# Varying a minibinder against an antibiotic biosynthesis monooxygenase

The target is an antibiotic biosynthesis monooxygenase from Pseudomonadota.

Target sequence: MSAALKRPRRPRHPETDPEGGTMLGIIATLTIKPGTNAAFEETMGKLAAAVRAGEPGNKLYALHKTDDANVYVMLERYDDQAALDAHRASPHFKDLGRKLGDYLAARPQVQVMQEV

Starting binder sequence: SKLDAFDRLMKLLPPEFDPYTIIFLFKPLEAEKRRQHHGHHHHHSEEDEKNRKEVNWFRREYPEEYEEAMEILQ

Every structure here, and every gain, loss or tie in binding, is a computed estimate rather than a measurement.

## Variant 1

Which way would changing the binder's tyrosine 20 to glutamine and glutamate 54 to tryptophan move predicted binding?

Downward, so the starting design remains the reference. Tyr20, on helix 2, rests against target Ala28, Leu30, Pro108 and Val110 and hydrogen-bonds to Tyr61 and Glu76. Glu54, on helix 3, forms a salt bridge with target Arg107. The variant cannot be placed reliably, and losing either the ring or the charge could be responsible.

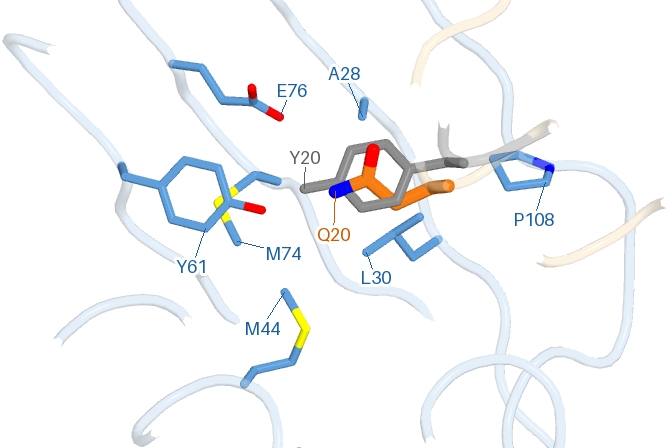
Tyrosine 20 to glutamine near target Leu30, Tyr61 and Glu76, with the old side chain gray, the new one orange and target residues blue. Dashes in these pictures mark polar contacts in a single prediction; the text counts only contacts that most of the models share.

## Variant 2

Does changing leucine 3 to tryptophan, proline 15 to glutamate and phenylalanine 24 to isoleucine raise, lower or preserve predicted binding?

It lowers it. In the reference, Leu3 on helix 1 touches target Lys94, the loop backbone at Pro15 hydrogen-bonds to target Arg88, and Phe24 covers target Leu104, Ala106, Arg107 and Pro108. Isoleucine may cover that patch poorly, but the variant's position is too uncertain to tell.

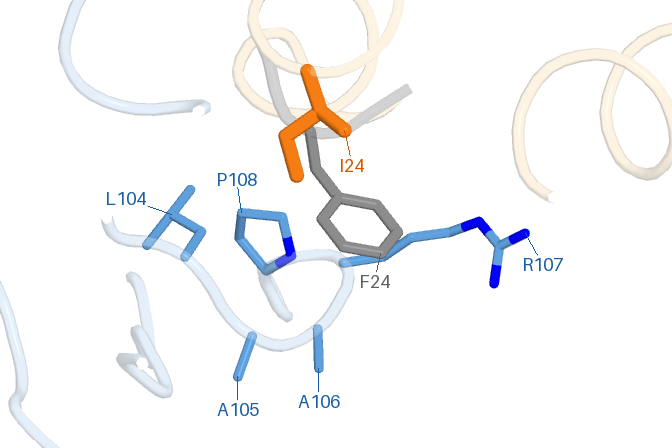
Phenylalanine 24 to isoleucine beside target Leu104 through Pro108.

## Variant 3

Would changing phenylalanine 6 to isoleucine and glutamate 54 to leucine be worth keeping?

No, predicted binding declines. Phe6, on helix 1, lies against target Lys94 and Arg98, while leucine cannot replace Glu54's salt bridge to target Arg107. No dependable complex emerges to separate the effects.

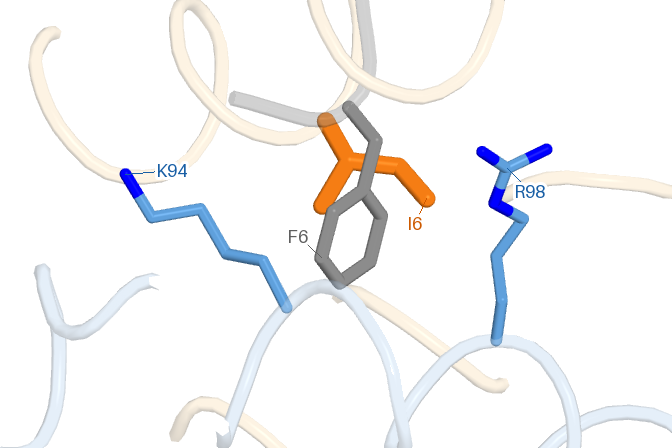
Phenylalanine 6 to isoleucine near target Lys94 and Arg98.

## Variant 4

In what direction, if any, would phenylalanine 6 to isoleucine alone move predicted binding?

Hardly any, and the reference stands. Ile6 keeps contact with target Arg98 but leaves Lys94, while binder Leu3 gains target Asp95 and binder Tyr20 gains target Phe93. This tolerance suggests that variant 3 suffers from losing Glu54, alone or in combination.

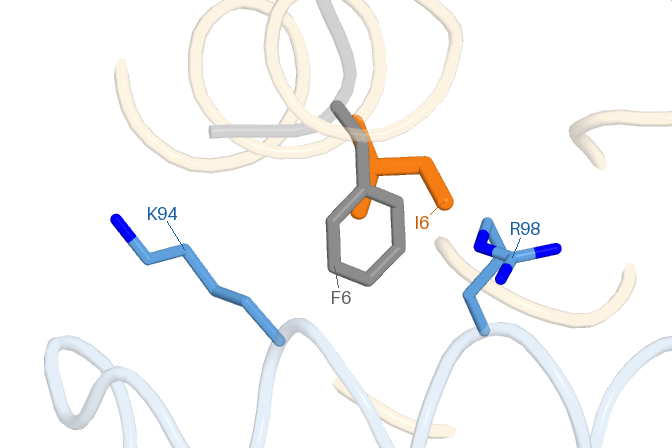
Phenylalanine 6 to isoleucine, with target Lys94 and Arg98.

## Variant 5

Does glutamate 47 to glutamine raise, lower or preserve modelled binding?

It raises it, and this becomes the reference. Glu47, on helix 3, only grazes target Lys33. Gln47 settles against target Ala105 and hydrogen-bonds to its backbone. An amide can donate a hydrogen bond where a carboxylate cannot, which may explain the gain.

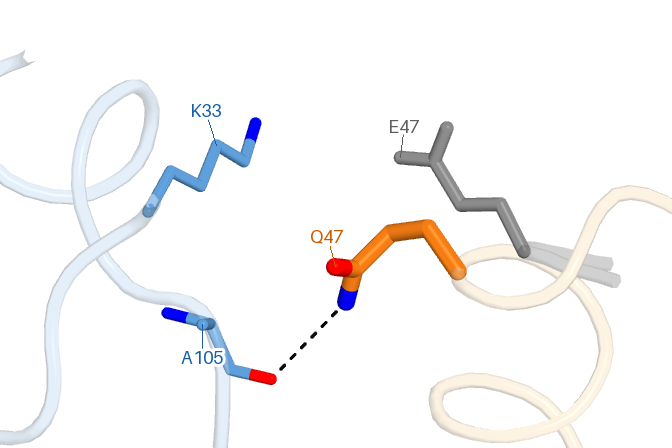
Glutamate 47 to glutamine near target Lys33 and Ala105.

## Variant 6

If proline 19 to leucine were adopted, would it be worth keeping?

No, predicted binding falls sharply, and the binder has no clear placement. Pro19 sits at the start of helix 2 against target Arg88 and Phe93. Leucine's branched, nonpolar side chain may fit badly beside the arginine or start the helix less well.

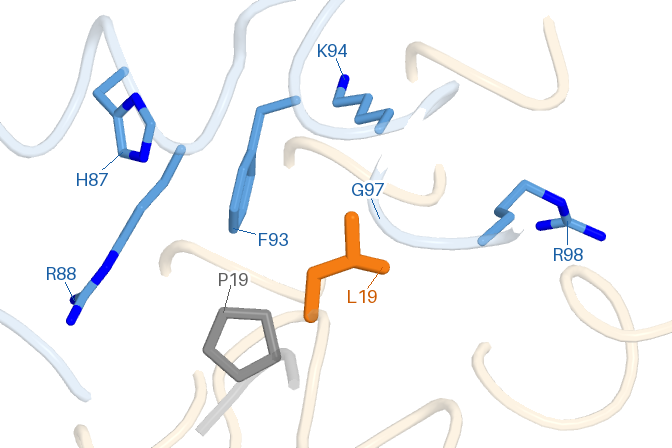
Proline 19 to leucine near target His87, Arg88 and Phe93.

## Variant 7

Where would changing glutamate 16 to methionine, tyrosine 20 to isoleucine and glutamate 54 to leucine take predicted binding?

Far downward, with no trustworthy complex. Loop residue Glu16 has no lasting target contact to lose. The likelier costs are Tyr20's ring and hydrogen bonds and Glu54's pairing with target Arg107, though none is isolated here.

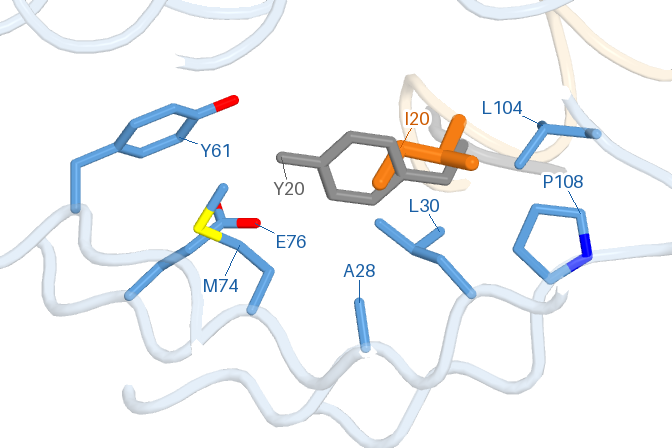
Tyrosine 20 to isoleucine among target Ala28, Leu30, Tyr61 and Glu76.

## Variant 8

Does changing threonine 21 to phenylalanine, glutamine 36 to lysine and glutamine 47 to aspartate raise, lower or preserve predicted binding?

It lowers it and leaves the docking uncertain. On helix 2, Thr21 just brushes target Arg107 and Pro108, and Gln36 makes no steady contact. Phenylalanine might crowd the interface, and aspartate lacks the amide with which Gln47 meets target Ala105.

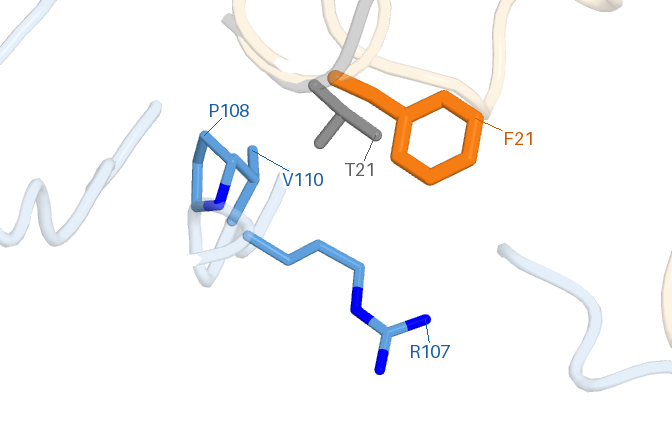
Threonine 21 to phenylalanine near target Arg107, Pro108 and Val110.

## Variant 9

Would changing lysine 2 to glutamate and proline 19 to glutamate be worth keeping?

Yes, predicted binding improves, and both enter the reference. Lys2 has no stable partner, whereas Glu2 forms a salt bridge with target Arg98. Glu19 keeps proline's packing on target Arg88 and Phe93 and adds a salt bridge to Arg88. Binder Phe26 also reaches target Arg98.

Together these gains apparently outweigh placing Glu19 near the like-charged target Glu76 and losing binder Tyr20's hydrogen bond to target Tyr61.

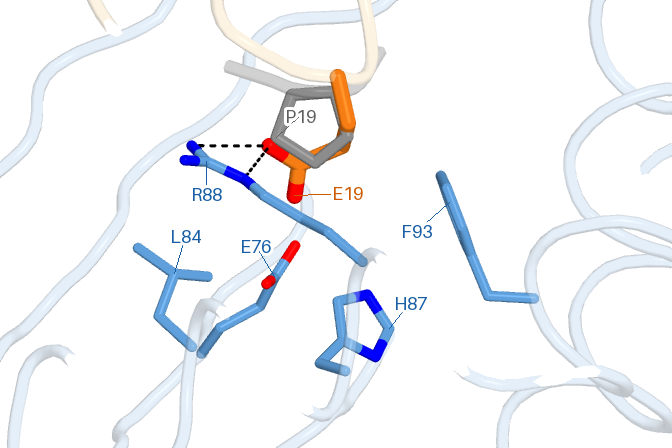
Proline 19 to glutamate near target Glu76, Arg88 and Phe93.

## Variant 10

Which way, if any, would threonine 21 to glutamate shift predicted binding?

Downward. Thr21 now packs against target Arg107, but Glu21 only skims Arg107 and Pro108 and forms no salt bridge. A nearby opposite charge seems insufficient when the side chain fits less closely.

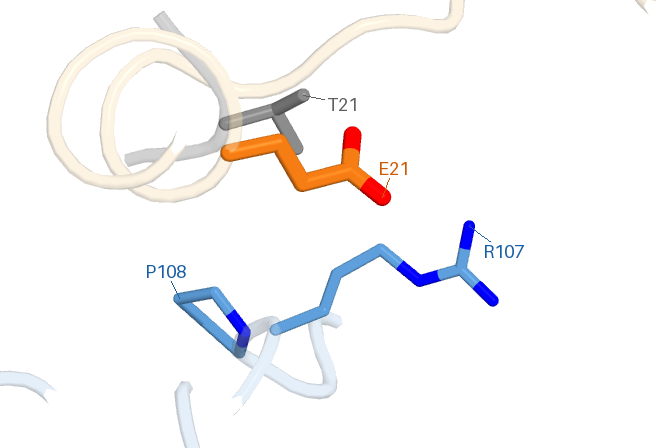
Threonine 21 to glutamate beside target Arg107 and Pro108.

## Variant 11

Does tyrosine 20 to phenylalanine raise, lower or preserve computed binding?

It lowers it. The ring still meets target Ala28, Leu30, Met74 and Pro108 and gains Met44, but loses Val110 and the hydrogen bond to Glu76. Binder Glu19 also trades its salt bridge with target Arg88 for a hydrogen bond to His87. In this design, the hydroxyl may help hold the surrounding contacts in place.

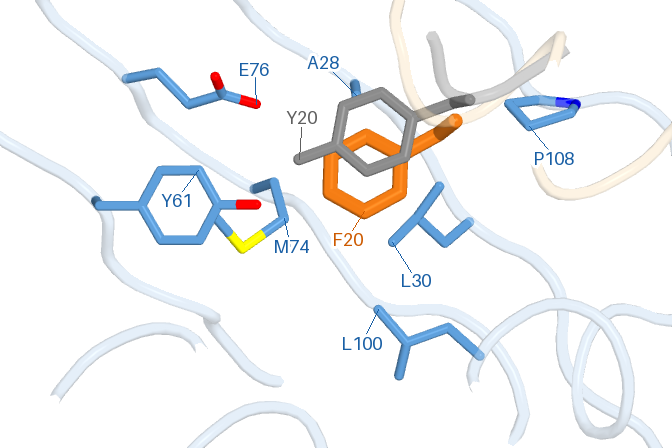
Tyrosine 20 to phenylalanine among target Leu30, Tyr61, Met74 and Glu76.

## Variant 12

Would changing leucine 3 to glutamate, aspartate 18 to serine and isoleucine 23 to alanine be worth adopting?

Yes, predicted binding improves, and all three join the reference. Glu3 keeps leucine's contact with target Lys94 and adds a salt bridge to Arg98. Loop residue Ser18 touches target Val110, as aspartate does. Ala23, on helix 2, retains target Leu100 but gives up Phe93 and Gly97, while binder Phe6 gains Gly97. The added charge pair and a smaller side chain at the interface may both help, but the credit cannot be divided.

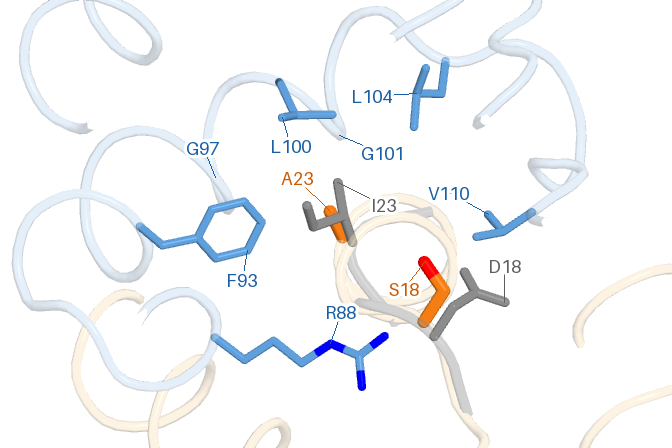
Isoleucine 23 to alanine and aspartate 18 to serine, with target Phe93, Leu100 and Val110.

## Variant 13

How would changing glutamate 3 to phenylalanine, phenylalanine 6 to glutamine and tryptophan 57 to tyrosine move predicted binding?

Steeply downward. Phe3 touches target Asp95 in place of Lys94 and has no salt bridge to Arg98. Gln6 makes only glancing contact where Phe6 covers target Phe93, Lys94, Gly97 and Arg98. Tyr57, on helix 3, still rests on target Arg107 as tryptophan does, so the helix 1 changes look more responsible.

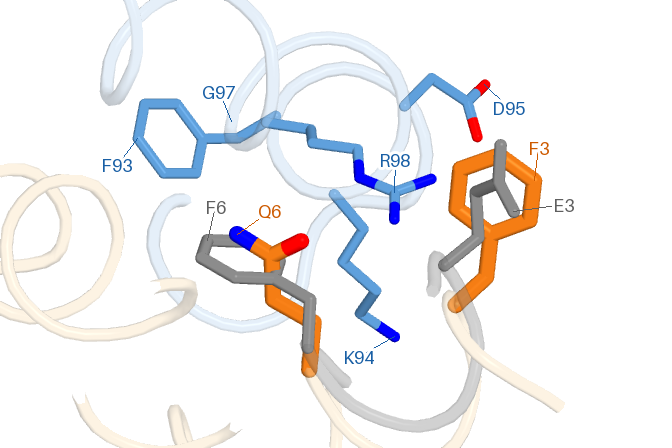
Phenylalanine 6 to glutamine and glutamate 3 to phenylalanine, with target Phe93, Lys94, Asp95 and Arg98.

## Variant 14

Does glutamate 2 to leucine raise, lower or preserve predicted binding?

It lowers it. Leu2 still lies against target Arg98, but the salt bridge is gone, which suggests that the charge matters here. Binder Gln47 also loses its packing on target Ala105.

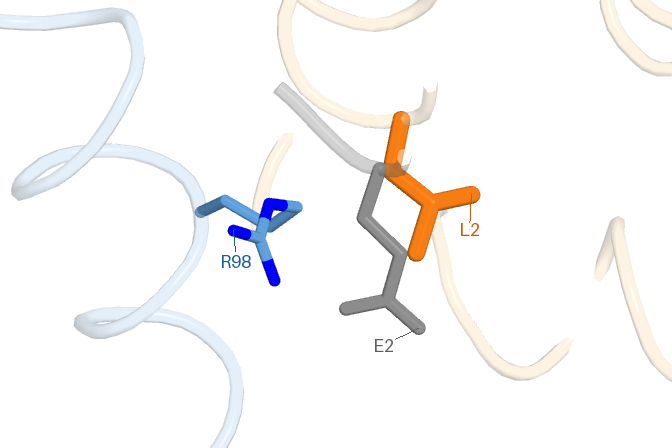
Glutamate 2 to leucine beside target Arg98.

## Variant 15

Would changing tyrosine 20 to phenylalanine and phenylalanine 24 to tyrosine be worth keeping?

Not especially: predicted binding barely moves, and the reference stays. Tyr20 here hydrogen-bonds to target Tyr61 and Glu76 again. Phe20 loses those bonds but adds packing on target Met44 and Met74, while Tyr24 covers the same patch as Phe24. The contacts do not explain why losing the hydroxyl is tolerated here and not in variant 11.

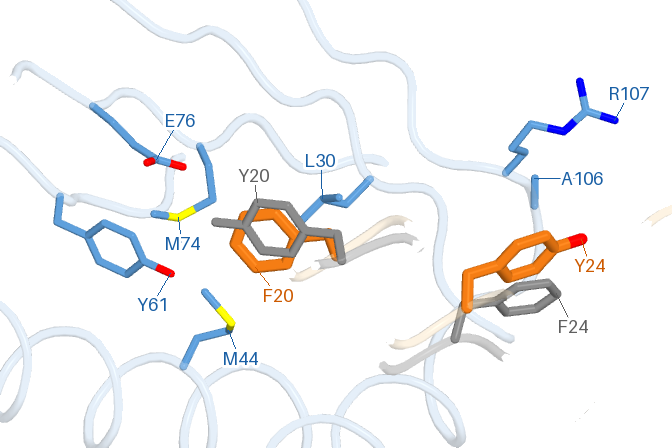
Tyrosine 20 to phenylalanine and phenylalanine 24 to tyrosine, with target Tyr61, Glu76 and Arg107.

## Variant 16

In what direction would changing proline 15 to leucine, alanine 23 to asparagine and phenylalanine 24 to tryptophan move predicted binding?

Far downward, with no convincing placement. Pro15 scarcely reaches target Arg88, but may shape its loop. Asparagine would put a polar group against target Leu100, and tryptophan may overfill the patch around target Leu104 and Pro108. Any of them could be the cause.

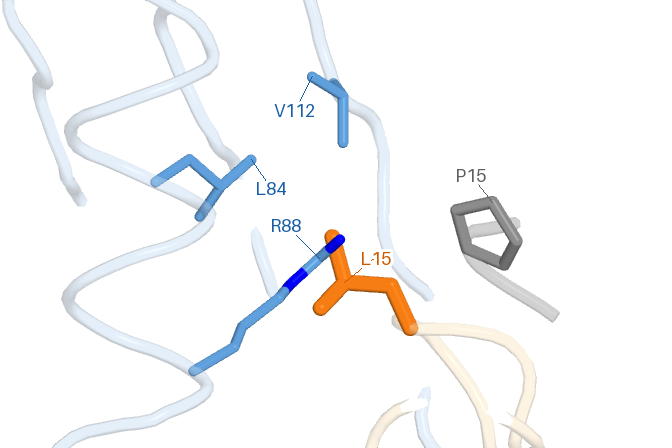
Proline 15 to leucine near target Leu84, Arg88 and Val112, with the variant laid onto the reference's pose.

## What the target wants

The best design is variant 12, which carries the changes of variants 5 and 9 too. It has a confidently modelled interface and is predicted to bind far better than the start.

Final binder sequence: SEEDAFDRLMKLLPPEFSEYTIAFLFKPLEAEKRRQHHGHHHHHSEQDEKNRKEVNWFRREYPEEYEEAMEILQ

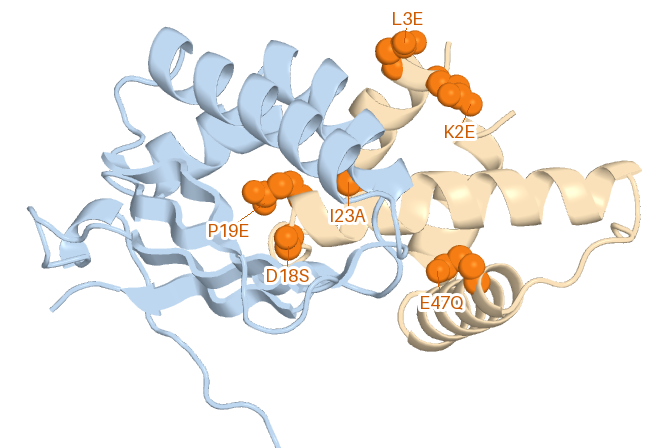
The final complex, with the target pale blue, the binder pale orange and changed side chains as orange spheres.

The predictions favor aromatic rings at the center of the interface. Binder position 20 suits tyrosine, which packs on target Ala28, Leu30 and Pro108 and hydrogen-bonds to Tyr61 and Glu76. Position 24 suits phenylalanine, or possibly tyrosine, over target Leu104 and Pro108. Position 6 appears to need a hydrophobic side chain, while a small alanine suffices at 23.

Around this core, they favor acids that reach the target's basic residues: binder Glu2 and Glu3 to Arg98, Asp4 to Lys94, Glu19 to Arg88 and Glu54 to Arg107. Binder Trp57 also rests on target Arg107, and Gln47 supplies an amide to the backbone of target Ala105.

They disfavor leucine at binder positions 2 and 19 and glutamate at 21. Replacing Glu54 or Pro15, or removing the ring at 20 or 24, also fares poorly, although those changes appear only alongside others.